The target, a bacterial cupin, had this sequence: MPVIESADAPIFEAPFMTAVGLAAPSRGSTENSVWRFIMHPGNPGHAHAVSREEIFVALSGQASVTIDGETREFHAGDTLIVPPHTVFSVSVPGDEPFEAVAILPVGAYAQAPGGAPISPPWAQ

The starting design, a 78-residue helical minibinder, had this one: GVRELLREVKRLLRELRRHVRQNDDPPARFVLPDTENEVAAIEAEPDADPERVAAIYRTFIRFLRRYIARLAEEARRQ

Predicted starting complex, target first:
Amino acid sequence: MPVIESADAPIFEAPFMTAVGLAAPSRGSTENSVWRFIMHPGNPGHAHAVSREEIFVALSGQASVTIDGETREFHAGDTLIVPPHTVFSVSVPGDEPFEAVAILPVGAYAQAPGGAPISPPWAQ
Amino acid sequence: GVRELLREVKRLLRELRRHVRQNDDPPARFVLPDTENEVAAIEAEPDADPERVAAIYRTFIRFLRRYIARLAEEARRQ
Repeated sequence: MPVIESADAPIFEAPFMTAVGLAAPSRGSTENSVWRFIMHPGNPGHAHAVSREEIFVALSGQASVTIDGETREFHAGDTLIVPPHTVFSVSVPGDEPFEAVAILPVGAYAQAPGGAPISPPWAQ
Repeated sequence: GVRELLREVKRLLRELRRHVRQNDDPPARFVLPDTENEVAAIEAEPDADPERVAAIYRTFIRFLRRYIARLAEEARRQ
């Protein structure tokens, strides 16, 4: 049965965020990767793009999203749709963590401007 | 200052790179290039606020020290 218990979700730590792996090929999905992430206060929100469409559903807290030089608030309950190869950034200007679910097709990579492509380990 | 903090971040990244070469640790294969990309982005910012940059570098230092210590402990237990 393809129910994955929450106690079995792998946790990936990075300096400004924590990712909790939900769906990925290593955990049985074939088309979509899904993770929950917690962005810590002070996250600089540096710009990057992903190679496929990425969707965020905010669960708690507030973030500031910048796409194409325009900045907008992103609150719990909101959905953000980022088209492929579109540079965006998400920062956490307040003192509370921001949490969201992210959805990205399997095989996508992230890339900062001028940087090397990176495949997120929680999506493998 | 900011320059001193950056030197320590870079020293810790070199140390992490040695661990990645010596040990198979899939999360470290992400943390290393992800942090390197973040540092490069900060270095490329014109007129970056030095107080903000210092706070970011201090966060990197705290994380990298803890992360490397954990990797070293795990390697000794193998």

The site on the target combined strand residues F12, E13, A14 and M17 with loop residues, including P15 and F16, the stretch around P44 and H46, and I118, P121 and W122. Much of this surface was nonpolar. On helix 2 of the starting binder, P27 lay against target F12, F30 against I118, P121 and W122, P33 against I118, and E38 against H46. On helix 3, binder I56, T59 and F60 gathered around target F16, while F63 covered E13 through P15. The structures and binding effects described here were all computed, and none was measured.

Step 1 changed I to Y at binder position 56, in helix 3, where the isoleucine had touched target F16 and P44. Predicted affinity fell, and the starting design remained the running best. The variant could not be placed reliably on the target, so it offered no contacts to interpret. The tyrosine ring may have been too bulky for the space.

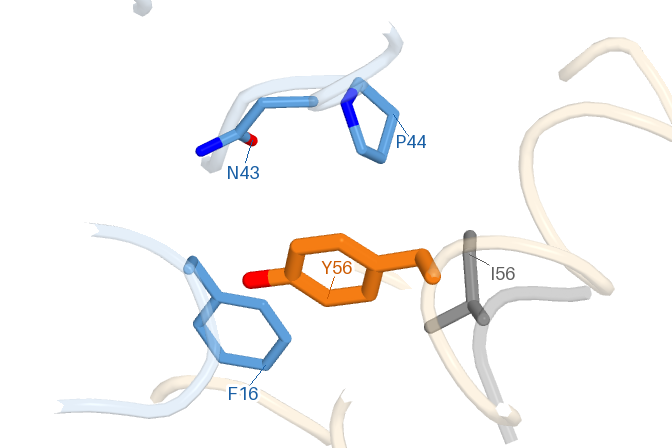
I to Y at position 56 beside target F16, N43 and P44, with the old side chain gray, the new one orange and target residues blue. Each close-up shows one of several predicted models, with close polar atoms joined by dashes; a bond that most other predictions lack is treated as absent in the text.

Step 2 changed E to I at position 38, a helix 2 residue that had rested against target H46. Computed binding went up sharply, and this variant became the running best. The isoleucine met the same histidine, which suggested that the gain lay in the character of the contact. A branched hydrocarbon can cover a ring without the cost of stripping water from a carboxylate.

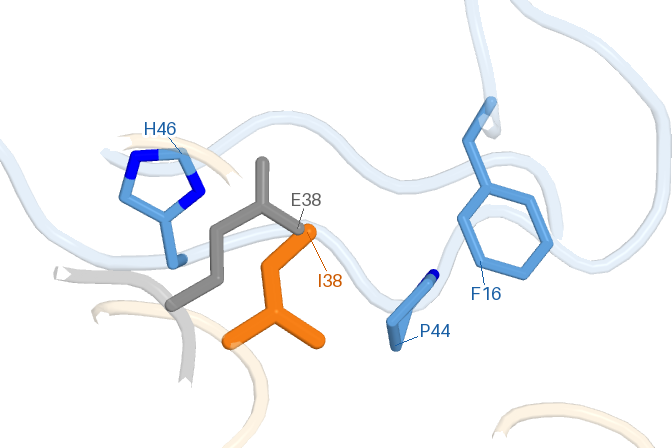
E to I at position 38, with target F16, P44 and H46.

In step 3, the change was I to L at position 68, on helix 3, where the isoleucine had made no lasting contact with the target. Predicted affinity was about the same, so I68 stayed. Leucine made no lasting contact either, and exchanging similar side chains outside the interface probably mattered little.

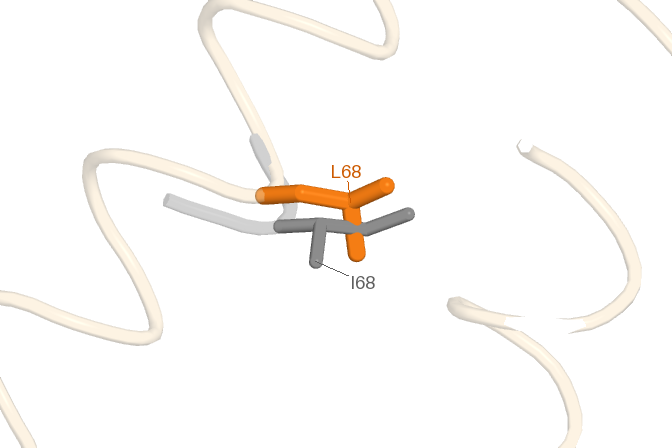
I to L at position 68, with no target residue near enough to show.

Step 4 changed D to S at position 34 in helix 2, where the aspartate had only grazed target A14 and H46. The variant underperformed in silico and was dropped. Serine had no stable partner on the target, perhaps because it was too short to span the gap.

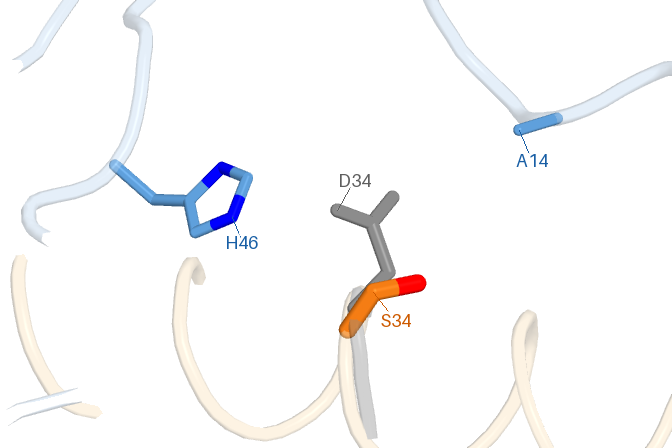
D to S at position 34, with target A14 and H46.

Binder F60, on helix 3, had leaned on target P15 and F16, and step 5 changed F to M at that position. The variant came out ahead in the prediction, so M60 joined I38 in the running best. Methionine kept only the F16 contact, but elsewhere binder F30 reached target M17 and binder D34 formed a hydrogen bond to target H46. A flexible side chain in place of a rigid ring may have let the neighbouring helix settle more closely.

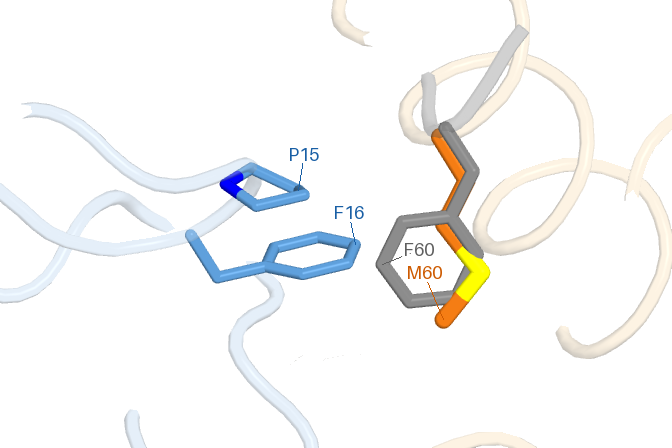
F to M at position 60, with target P15 and F16.

Step 6 changed F to L at position 30 in helix 2, whose ring had nestled among target M17, I118, P121 and W122. Predicted affinity fell steeply, and F30 was retained. Leucine held P121 and W122 and picked up A14, but lost M17 and I118, while binder P27 parted from target F12. Nonpolar character alone was apparently insufficient, and the smaller side chain probably filled this space less well than a broad ring.

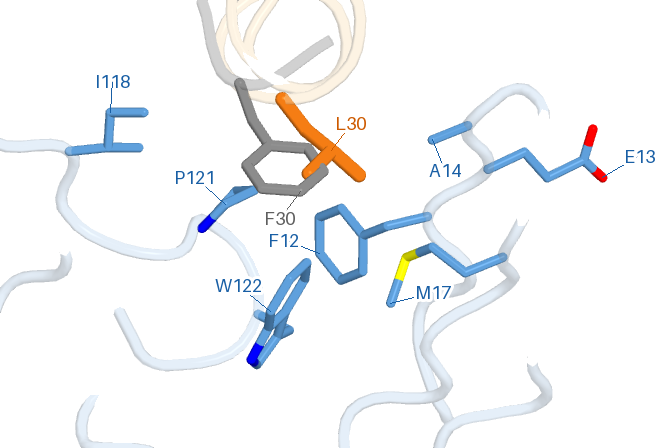
F to L at position 30, with target F12, E13, A14, M17, I118, P121 and W122.

Step 7 changed F to I at position 63 in helix 3, where the phenylalanine had stretched across target E13, A14 and P15. This was predicted to impair binding severely and was not carried forward. Isoleucine reached only P15, and the links from binder F30 to target M17 and from binder D34 to target H46 disappeared. Binder Y67 gained contact with target E13, including a hydrogen bond to its backbone, but this apparently could not replace a flat ring lying along the strand.

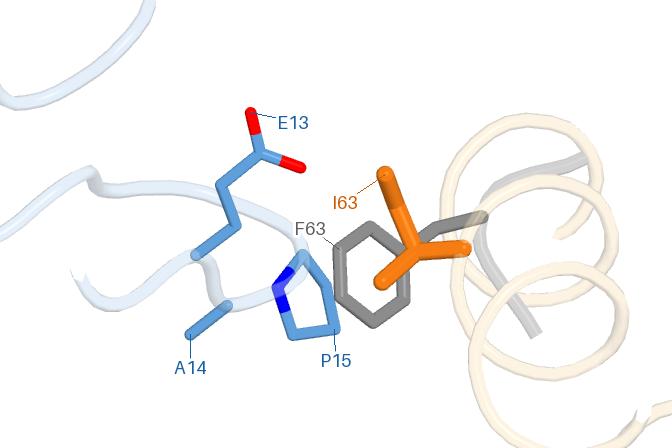
F to I at position 63, with target E13, A14 and P15.

In step 8, the change was P to W at position 33, where the helix 2 proline had touched target I118. The variant outperformed the running best in silico and took its place. Tryptophan kept I118 and extended to target H46, H48 and A110, although binder F30 gave up its own contact with I118. The large indole probably helped by covering loop surface beyond the reach of proline. Removing a proline may also have steadied the helix, and this step could not separate those effects.

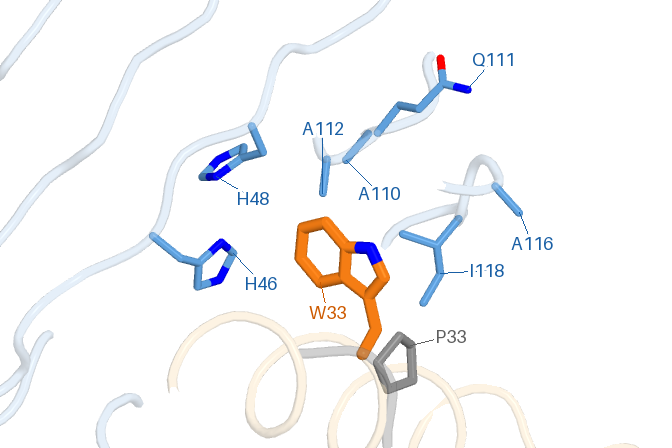
P to W at position 33, with target residues including H46, H48, A110 and I118.

Step 9 changed V to W at position 31, where the helix 2 valine had touched target A14. Computed binding went down by a wide margin, so V31 stayed. The tryptophan nevertheless contacted target F12, E13, A14, M17 and W122 and made a hydrogen bond to the E13 backbone. Binder F30 shifted too, leaving target M17 for I118 and P120. The added contacts did not explain the loss, though wedging a large ring into a space suited to valine may have strained the fit.

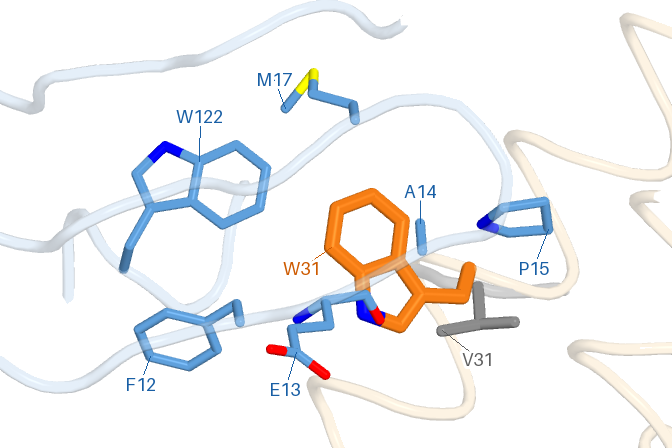
V to W at position 31, with target F12, E13, A14, P15, M17 and W122.

Binder P27, in helix 2, had sat against target F12 and P121, and step 10 changed P to R at that position. The prediction was essentially level, and the proline was kept. Arginine still met F12 and formed a hydrogen bond to the backbone of target I11, but the P121 contact went, as did that between binder V31 and target A14. The gains and losses may have cancelled.

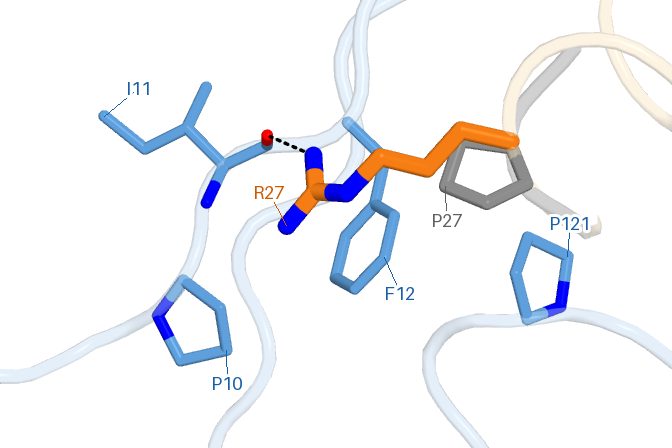
P to R at position 27, with target P10, I11, F12 and P121.

Step 11 changed F to Y at position 30, where the ring in the running best touched target A14, M17, P121 and W122. Predicted affinity hardly moved, and F30 remained. Tyrosine preserved M17, P121 and W122 and exchanged A14 for I118. Taken with the leucine result, this suggested that the aromatic ring was the important feature and that an added hydroxyl was tolerated.

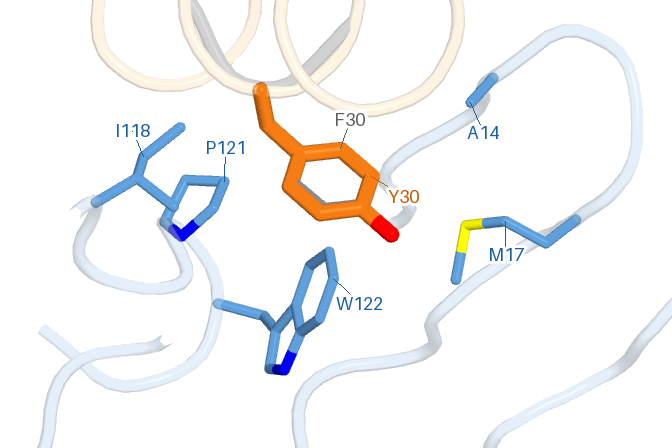
F to Y at position 30, with target A14, M17, I118, P121 and W122.

Step 12 changed D to L at position 34, whose aspartate was by then hydrogen bonded to target H46. The two designs performed about equally in silico, so D34 stayed. Leucine lay against target M17 and H46. Elsewhere, binder F30 gained target I118 and binder W33 gained Q111, while binder I38 lost P44. Since serine had come out behind in an earlier background, the position seemed to need enough length to reach H46, through either polar or nonpolar contact.

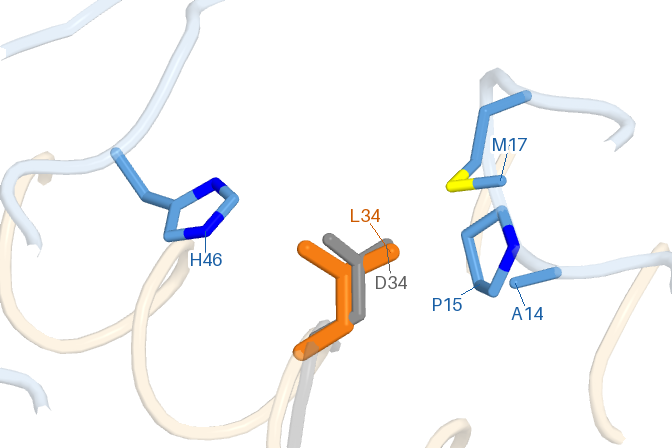
D to L at position 34, with target A14, P15, M17 and H46.

In step 13, the change was R to K at position 52 in helix 3, where the arginine had brushed target G42 and P44. Computed binding held steady, and the running best stood. Lysine kept the positive charge but made no persistent contact, so the arginine's light touch had probably contributed little.

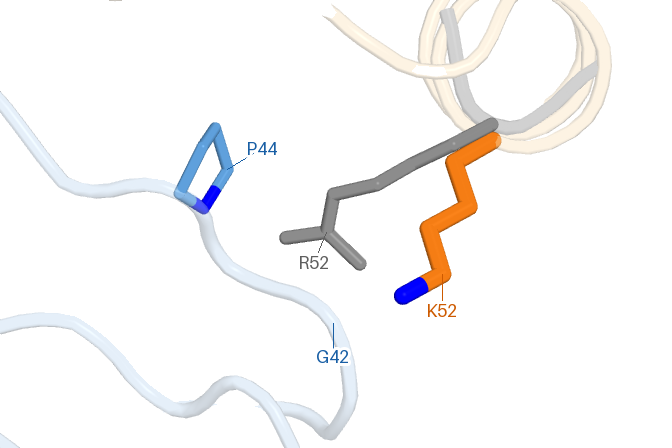
R to K at position 52, with target G42 and P44.

Step 14 changed R to M at position 29, a helix 2 residue that had rested on target I118. The change was predicted to leave binding much as it was and was not adopted. Methionine also met I118, and binder F30 regained contact with that residue. The nonpolar stretch of either side chain seemed adequate here, with or without a charge.

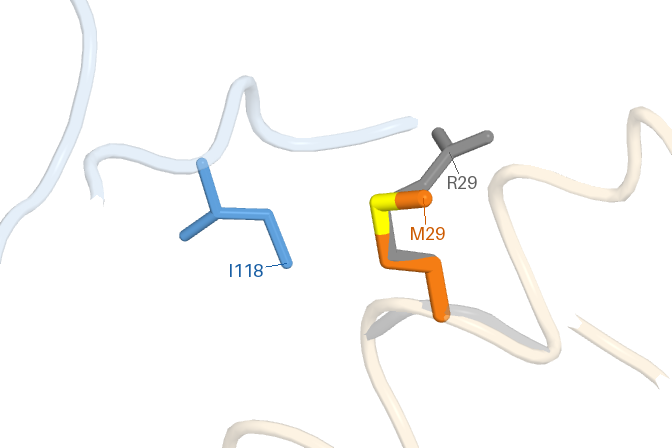
R to M at position 29, with target I118.

Step 15 changed R to S at position 52, again replacing the arginine that had skimmed target G42 and P44. The variant came out about even in the prediction, and R52 was retained. Serine found no regular partner on the target. Together with the lysine result, this implied that neither length nor charge mattered much at this edge of the site.

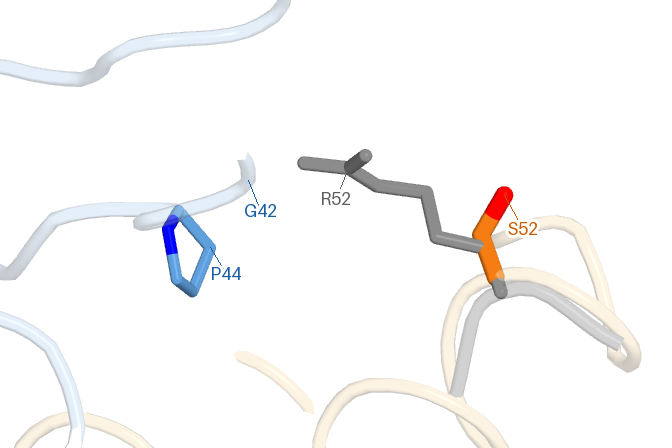
R to S at position 52, with target G42 and P44.

Step 16 changed D to G at position 47, in a binder loop, where the aspartate had no sustained contact with the target. Predicted affinity stayed about the same, and D47 was kept. Glycine also stayed clear of the target, and any added flexibility appeared to have little effect on the interface.

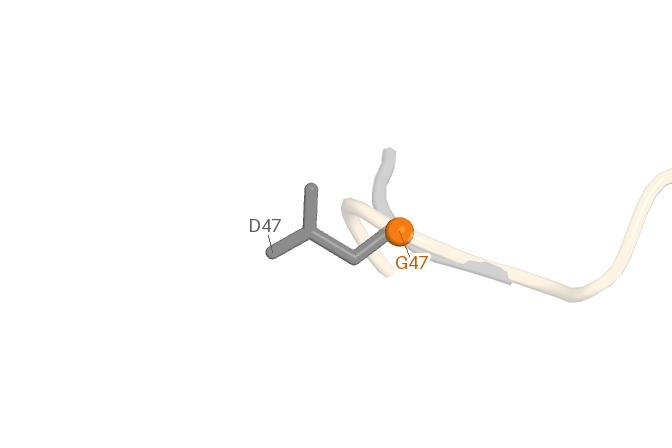
D to G at position 47, with no target residue near enough to show.

The best design overall was the one from step 8, which combined E to I at position 38, F to M at position 60 and P to W at position 33. It far outperformed the start in silico, and its interface was predicted with confidence.

Its sequence was: GVRELLREVKRLLRELRRHVRQNDDPPARFVLWDTENIVAAIEAEPDADPERVAAIYRTMIRFLRRYIARLAEEARRQ

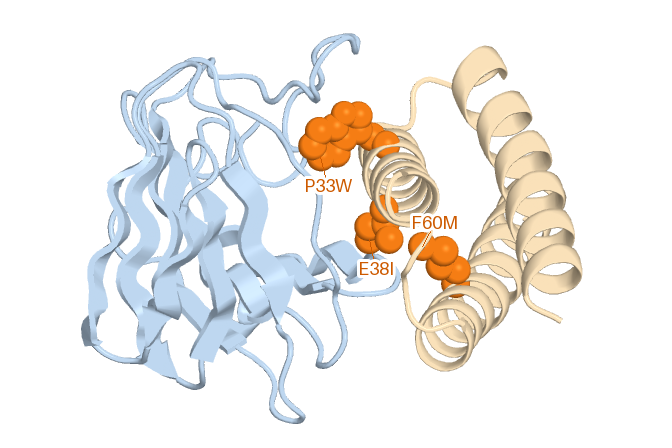
The final complex, with the target pale blue, the binder pale orange and the side chains that differ from the start as orange spheres.

Taken together, the predictions favored a largely nonpolar face built from binder helices 2 and 3. They favored aromatic rings at three positions: F or Y at 30 against target M17, P121 and W122, W at 33 against H46, H48, A110 and I118, and F at 63 across E13 through P15. Beside target H46, they preferred isoleucine to glutamate at binder position 38, and a side chain long enough to make contact, D or L, at 34. Around target F16, they favored isoleucine at 56 and flexible methionine at 60, alongside T59, which was never varied.

The changes to avoid, by these predictions, were replacing the rings at binder positions 30 and 63 with smaller aliphatic side chains, shortening 34 to serine, and putting bulky aromatics at 31 or 56. The substitutions tried at 27, 29, 47, 52 and 68 made little difference to computed binding.